Interviewer: Which surface of the target does this binder cover?

Designer: Mostly the face of a beta sheet, where acidic side chains mix with serines, threonines and a methionine, along with the neighboring loops. The target is immunity protein 50 of a polymorphic toxin system from Burkholderiales, and the binder is a 68-residue minibinder. All structures and binding outcomes here are computational estimates, and none has been measured.

Interviewer: The target sequence is: MTLSYLDFDYSEDYEGAGTFDAMASVSPQQWPALQSEVAQVLTWCQQQFPQGPAPLEDGGDWDYDLQGSEETVAPLALQFNAATGAIERRAGAPGAPRITLTLSVSGSPSFCQALRSAFDLS

The starting binder is: MDVLVKVRGYDRLGLLMEVWLEIVFLPPGNSERQKAEHIERVAEEAIREVRKEGFSNFEVSVLVPKVH

Computed backbone of the complex, before any changes:
């Protein structure tokens, strides 16, 4: 399977347990597609490794952390009024929201190898 | 904007021993200097947390969201 939004950065410890991290920034119009992609990854993890999600120190095969935030940044239209000496704020363009999603997936060496193969990760 | 701060701890032989991760919110009104200072504080705290393990070297990297 090929991922369009999630671009994972991988690291592993000395025992071969690893973590895949991805952050994506999308518009609200793109958000449903990103959600679907995240769901595909996590559904695959759960189906292939039913001994997770669970903390690895508790014997789980894999675990995940899924975080999201939304922010809106709108420019201000500002003008100096020389007659009064004041800075005036005029109506500006509305801001558009951006949604940031962070997905971390971690697991045993066998889990990490399988995840890489399933999604053609490097 | 959120970023992911990664701290990699290495032993004397250069073998990667530990990875620590934290998501850090960088307010859009902050200057680049203020953002860098915030990341540095988070990284320093992370290094203190893992230094108890006896690691000799640390590498800090920042993962920035891929914009679509």
């Amino acid at each position: 399977m090929t991922l369009s939004y999630l671009d994972f950065d991988y690291s592993e410890d000395y025992e071969g347990a690893g973590t895949f991290d991805a952050m994506a920034s999308v518009s609200p119009q793109q958000w449903p597609a990103l959600q679907s992609e995240v769901a595909q990854v996590l559904t695959w993890c759960q189906q292939q490794f039913p001994q997770g999600p669970a903390p690895l120190e508790d014997g789980g095969d894999w675990d995940y952390d899924l975080q999201g935030s939304e922010e809106t940044v709108a420019p201000l239209a500002l003008q100096f009024n020389a007659a009064t000496g004041a800075i005036e704020r005029r109506a500006g363009a509305p801001g558009a929201p951006r949604i940031t999603l962070t997905l971390s997936v971690s697991g045993s060496p066998s889990f990490c190898q399988a995840l890489r193969s399933a999604f053609d990760l490097s | 904007m959120d970023v992911l701060v990664k701290v990699r701890g290495y032993d004397r032989l250069g073998l990667l021993m530990e990875v620590w991760l934290e998501i850090v919110f960088l307010p859009p009104g902050n200057s680049e200097r203020q953002k860098a200072e915030h990341i540095e504080r988070v990284a320093e705290e992370a290094i203190r947390e893992v230094r108890k393990e006896g690691f000799s070297n640390f590498e800090v990297s920042v993962l920035v969201p891929k914009v679509h």

The first step swaps two binder residues, Asp2Glu and Leu16Tyr. What happens?

Designer: Asp2, on the first strand, hydrogen-bonds to target Ser69, while Leu16, on the second, grazes target Glu12, Asp13 and Tyr14. The pair is computed to be unfavorable and is dropped. No reliable bound arrangement emerges. The longer glutamate may fit the serine poorly, but either swap could be responsible.

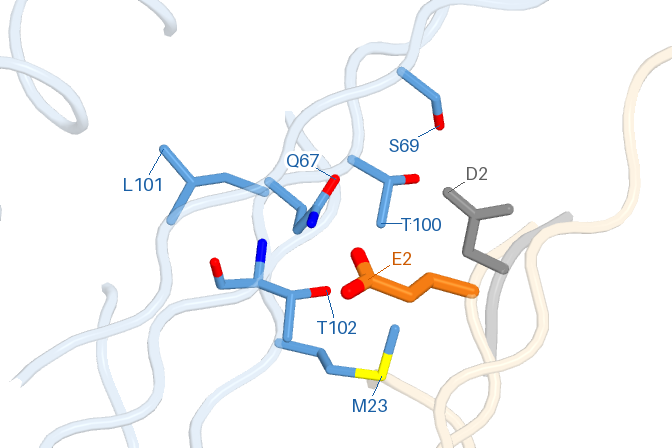
Asp2Glu laid onto the earlier pose, with the old side chain gray, the new one orange, and target residues including Gln67, Ser69 and Thr100 blue. Only one of the repeated predictions is pictured each time, with dashes for its possible hydrogen bonds; a bond that most other predictions lack is treated as absent in the text.

Interviewer: What about Leu16Met with Pro65Ile?

Designer: Leu16 is peripheral, whereas Pro65, in a loop, rests against target Met23 and Thr100. This variant scores below the start, and its placement is uncertain. Losing the rigid proline ring may loosen the loop, though that swap is not isolated.

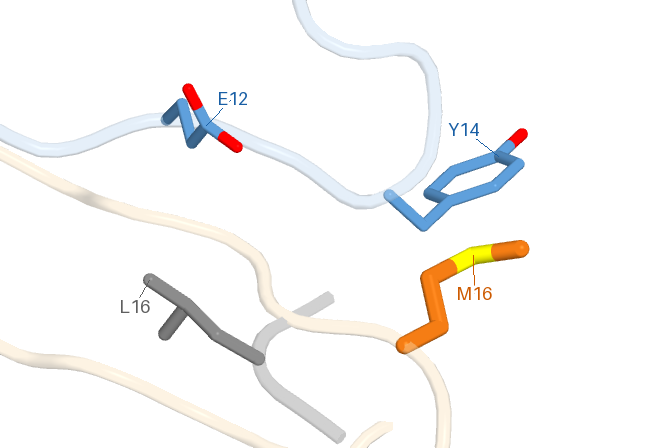
Leu16Met laid onto the earlier pose, near target Glu12 and Tyr14.

Interviewer: And Met1Gln alone?

Designer: Met1 hydrogen-bonds through its backbone to target Glu71. The swap is disfavored by the calculation, so the start remains the best design so far. There is no dependable pose, and the old contact offers no explanation, since glutamine has the same backbone.

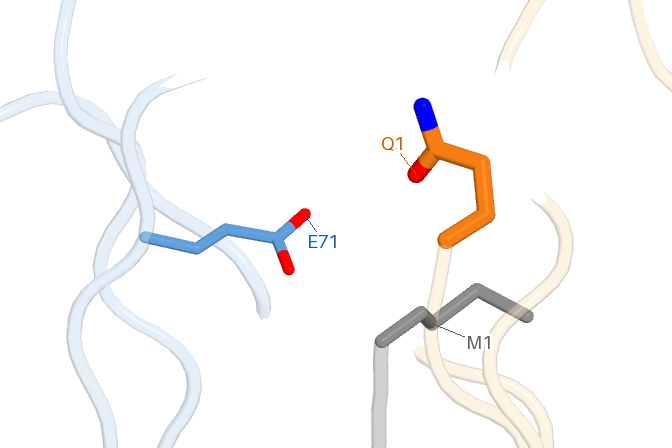
Met1Gln beside target Glu71.

Interviewer: How do Arg8Phe and Leu15Arg fare together?

Designer: Arg8, on the first strand, forms a salt bridge with target Asp9, and Leu15, on the second, brushes target Tyr14. The pair is predicted to stabilize the complex, and both swaps carry forward. Phe8 lies against target Ser11, while Arg15 leans on target Tyr14 and hydrogen-bonds to its backbone. Binder Met17 gains contact with target Asp13, and binder Glu18 hydrogen-bonds to target Ser11, though it also sits near the like-charged target Asp21. A closer fit along this edge plausibly outweighs the lost salt bridge, but neither swap can take sole credit.

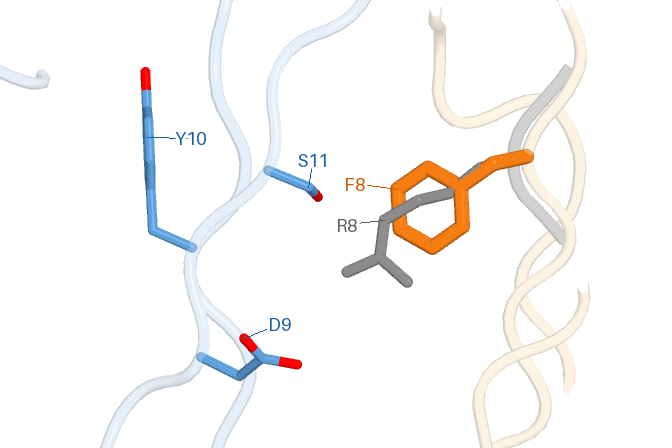
Arg8Phe with target Asp9, Tyr10 and Ser11.

Interviewer: What do Met1Lys and His68Tyr do at the chain ends?

Designer: Met1 has its backbone bond to target Glu71. His68 nestles against target Tyr5 and Val26, hydrogen-bonds to the Tyr5 backbone, and uses its own backbone to bond with target Ser25 and Arg98. The pair is predicted to be harmless, without gain, and is not kept. Tyr68 preserves those interactions, while Lys1 has no lasting contact. Binder Lys66 gains a salt bridge to target Asp7, and binder Pro28 loses its hold on target Val73, so gains and losses may cancel.

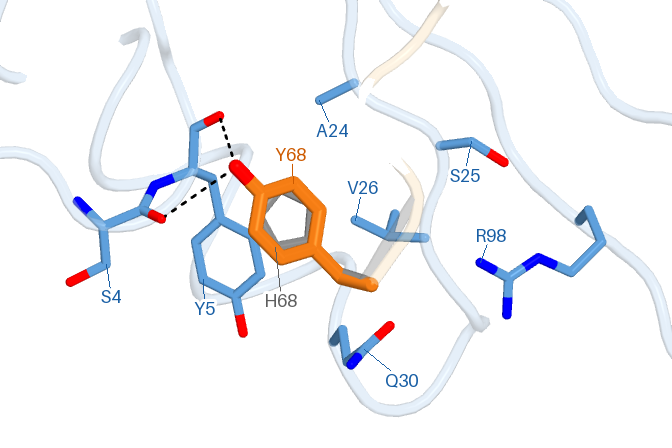
His68Tyr among target residues including Tyr5, Ser25, Val26 and Arg98.

Interviewer: What does Leu16Arg do?

Designer: In the best design so far, Leu16 only skims target Glu12. The variant scores about level and is set aside. Arginine makes glancing contact with target Glu12, Asp13 and Tyr14 but no salt bridge, suggesting that merely being near opposite charges is not enough.

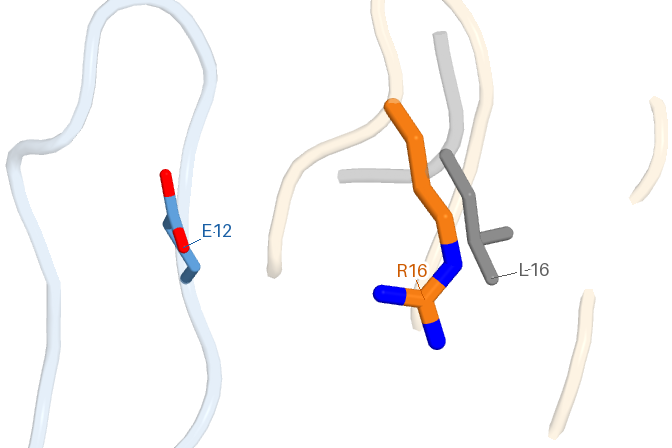
Leu16Arg near target Glu12.

Interviewer: And Val3Ile, on the first strand?

Designer: Val3 has only marginal contact with target Met23. The swap is computed to be strongly unfavorable, leaving no trustworthy pose. The contacts do not explain this, although the extra methyl group might disturb the binder's own packing.

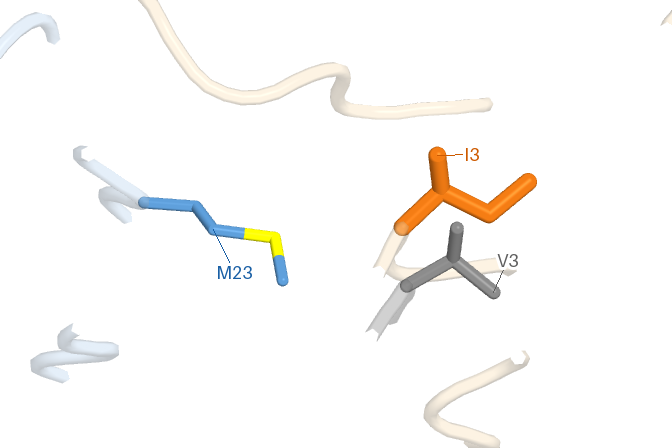
Val3Ile near target Met23.

Interviewer: How does Phe25His compare?

Designer: Phe25, on the second strand, lightly touches target Glu71. Histidine is favored by the calculation and joins the best design so far. Its own contact stays light, but binder Pro28 now settles against that glutamate. A smaller, polar ring may suit an acidic neighbor better, though the contacts say little.

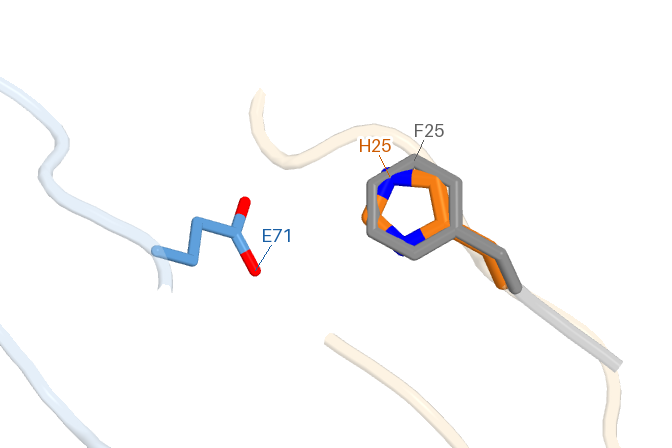
Phe25His beside target Glu71.

Interviewer: The next step is Lys6Met. What is at that position?

Designer: Lys6 reaches from the first strand to form salt bridges with target Asp9 and Asp21. Replacing it is predicted to destabilize the complex severely, and the binder cannot be placed with confidence. Methionine is similarly long but uncharged, so the positive charge is probably what these aspartates need.

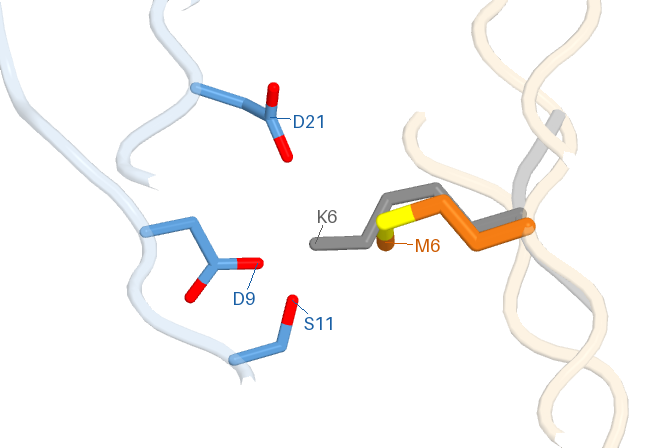
Lys6Met laid onto the earlier pose, with target Asp9, Ser11 and Asp21.

Interviewer: What about Leu4Arg with Lys66Ile?

Designer: Leu4, on the first strand, lies against target Asp21 and Met23. Lys66, in the tail loop, pairs backbone to backbone with target Met23 and Ser25. The variant scores far below the best design so far and has no convincing pose. Arginine may crowd the leucine's site, or branched isoleucine may distort the pairing; the effects cannot be separated.

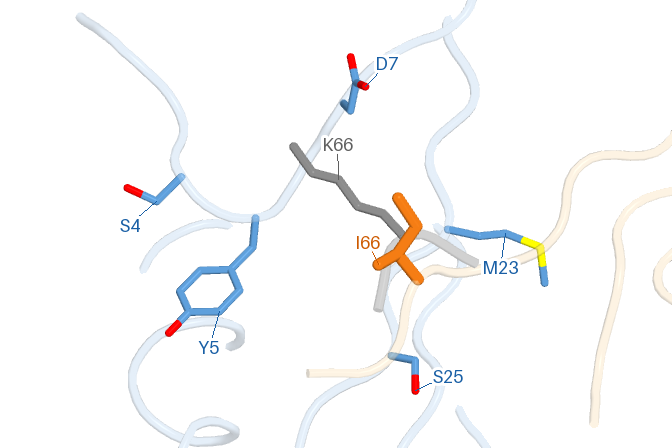
Lys66Ile laid onto the earlier pose, near target Asp7, Met23 and Ser25.

Interviewer: And Leu21Lys with Ile23Thr, both on the second strand?

Designer: Binder Leu21 just reaches target Asp21 and Ser104, while binder Ile23 presses on target Gln67 and Thr102. The combination is predicted to be very harmful, and its bound geometry is unresolved. Smaller, more polar threonine may give up useful packing, but the lysine could also contribute.

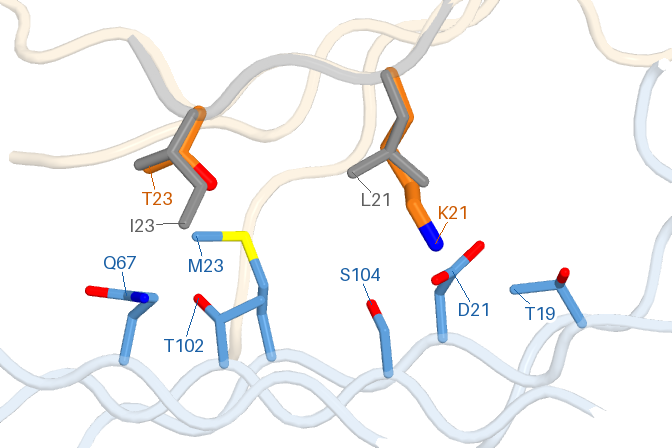
Leu21Lys and Ile23Thr laid onto the earlier pose, near target Asp21, Gln67, Thr102 and Ser104.

Interviewer: What happens with Leu21Arg alone?

Designer: It replaces the same leucine, with its faint contact to target Asp21 and Ser104. The swap is computed to be strongly favorable and carries forward. Binder Arg21 forms a salt bridge with target Asp21 and a hydrogen bond to target Ser104. Elsewhere, binder Arg15 gains contacts with target Tyr14, while binder Glu18 loses hydrogen bonds to target Ser11 and Glu12. Arginine's broad, charged tip can engage an acid and a hydroxyl together, which likely explains the gain.

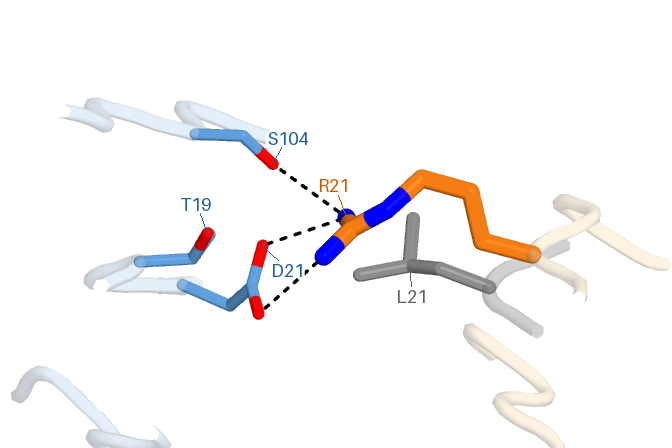
Leu21Arg with target Thr19, Asp21 and Ser104.

Interviewer: On that design, how does Lys6Leu fare?

Designer: Lys6 still bridges target Asp9 and Asp21. Leucine is disfavored by the calculation, so lysine stays. Leu6 only grazes target Asp21, and the salt bridges are gone. As with methionine, a nonpolar side chain seems a poor partner for this acidic patch.

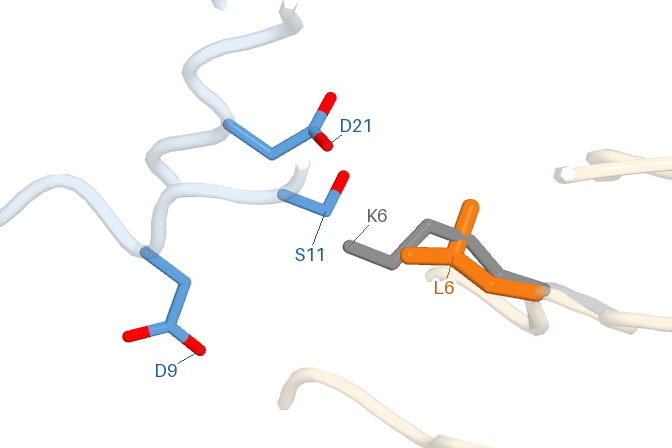
Lys6Leu with target Asp9, Ser11 and Asp21.

Interviewer: What about Leu63Gly, on the third strand?

Designer: Leu63 covers target Asp21, Ala22 and Met23. The swap is predicted to destabilize the complex greatly, and no reliable pose remains. Glycine removes the packing side chain and makes a strand more flexible, and either effect could matter.

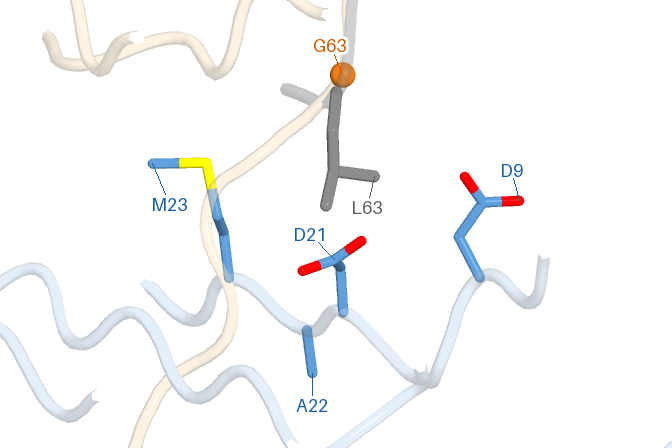
Leu63Gly laid onto the earlier pose, with target Asp9, Asp21, Ala22 and Met23.

Interviewer: How do Leu4Trp and Arg15Ile do together?

Designer: Leu4 sits against target Asp21, and Arg15 both rests on and hydrogen-bonds to target Tyr14. The pair scores far below the best design so far. Trp4 spreads across target Asp21, Met23, Thr102 and Ser104, while Ile15 keeps the tyrosine packing without the hydrogen bond. Binder Lys6 loses its salt bridge to target Asp9, binder Phe8 its packing on target Ser11, and binder Arg21 its bond to target Ser104. The bulky ring may gain contact at its neighbors' expense, though the isoleucine may share the blame.

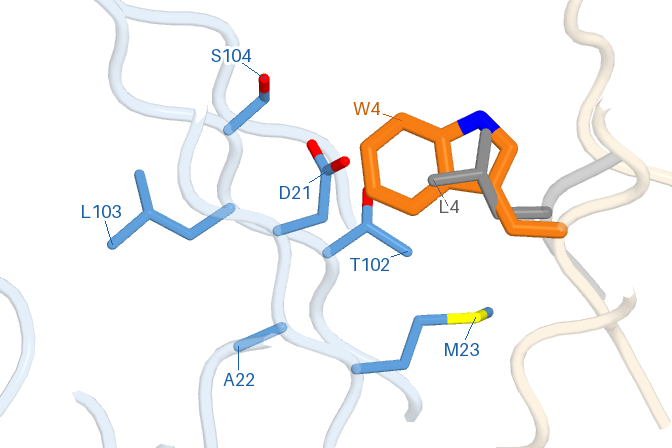
Leu4Trp among target residues including Asp21, Met23, Thr102 and Ser104.

Interviewer: And Asp2Asn?

Designer: Asp2 hydrogen-bonds to target Ser69. The swap is computed to be neutral and is not adopted. Asn2 keeps the bond, suggesting that this contact needs no charge. Binder Arg15 loses its hydrogen bond to target Tyr14, and binder Met17 its packing there, at no evident net cost.

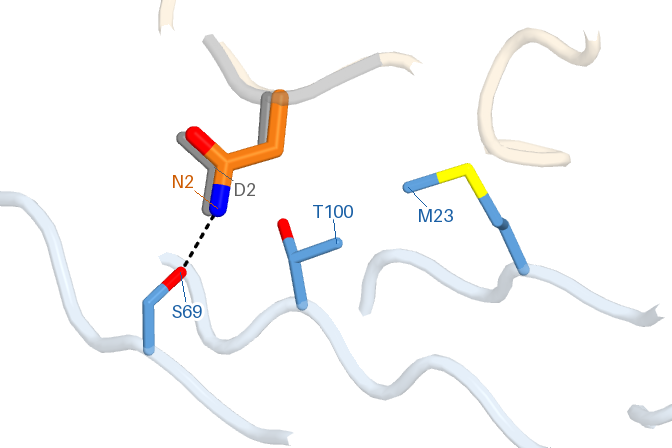
Asp2Asn with target Met23, Ser69 and Thr100.

Interviewer: What does Leu63Ile do?

Designer: Leu63 again lies over target Asp21, Ala22 and Met23. Isoleucine is predicted to be harmless but no better, so leucine stays. Ile63 contacts target Asp9, Asp21 and Met23. Set beside the glycine result, this suggests that hydrophobic bulk matters more here than exact branching.

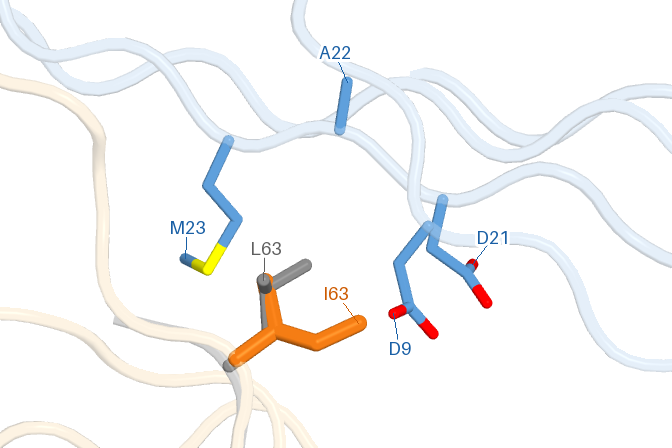
Leu63Ile with target Asp9, Asp21, Ala22 and Met23.

Interviewer: How about His25Glu?

Designer: His25 brushes target Glu71. The swap is heavily disfavored by the calculation, with no dependable placement. Repulsion between the glutamates is a plausible cause, and neither phenylalanine nor histidine would face it.

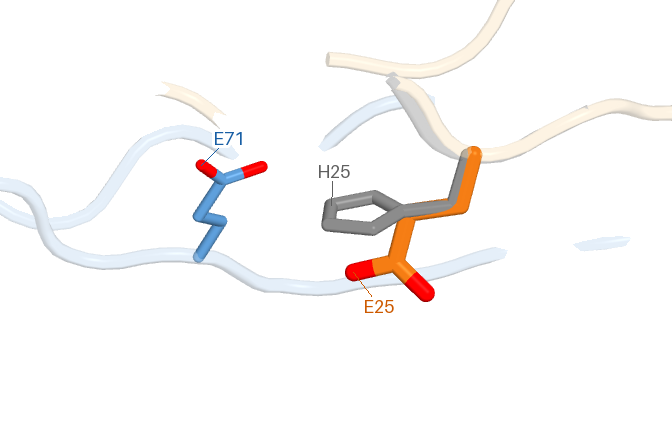
His25Glu laid onto the earlier pose, beside target Glu71.

Interviewer: And Asn30Asp with Glu40Arg?

Designer: Asn30 is in a binder loop and Glu40 in its helix, and neither has persistent contact with the target. The variant scores about the same and is not kept. The new residues also stay out of the interface, which probably explains why their charges matter so little.

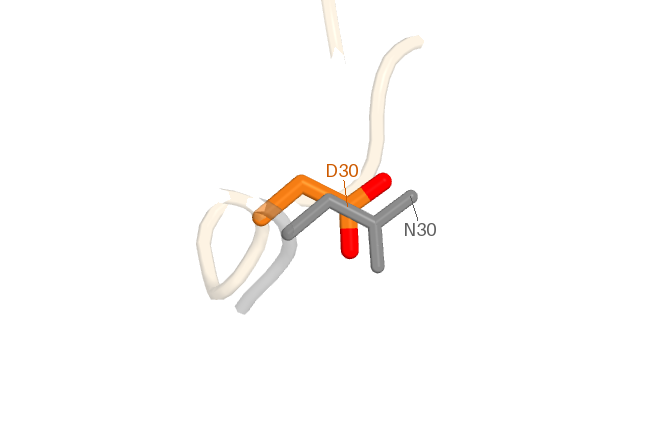
Asn30Asp, with no target residue close enough to be drawn.

Interviewer: Which design comes out best overall?

Designer: The one carrying Arg8Phe, Leu15Arg, Leu21Arg and Phe25His. It scores far above the start, and its interface is predicted with confidence.

Its sequence is: MDVLVKVFGYDRLGRLMEVWREIVHLPPGNSERQKAEHIERVAEEAIREVRKEGFSNFEVSVLVPKVH

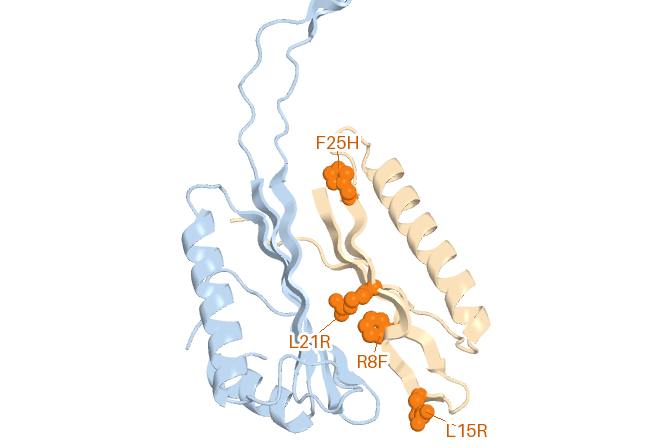
The whole final complex, with the target pale blue, the binder pale orange, and side chains that differ from the start as orange spheres.

Interviewer: So what does this target want from a binder?

Designer: The predictions favor positive charge placed directly against the acidic sheet: Lys6 for target Asp9 and Asp21, and Arg21 for target Asp21 and Ser104. Beside these, they favor a medium hydrophobic side chain, leucine or isoleucine, at binder position 63. Binder Leu4, Ile23 and Pro65 add packing, though the evidence for each comes from paired swaps.

Toward the edges, they favor Phe8 and Arg15 together, facing target Ser11 and Tyr14, histidine at binder position 25, and a short hydrogen-bonding residue at position 2. The binder's tail holds on through backbone hydrogen bonds at positions 66 and 68, and either histidine or tyrosine appears to fit the latter. Binder positions 16, 30 and 40 accept some charged replacements without benefit.

The predictions argue against removing the charge at binder position 6, leaving position 63 without a side chain, or putting an acid beside target Glu71. They also counsel caution with large residues at position 4, and with seemingly mild swaps such as Met1Gln and Val3Ile, whose costs the contacts do not reveal.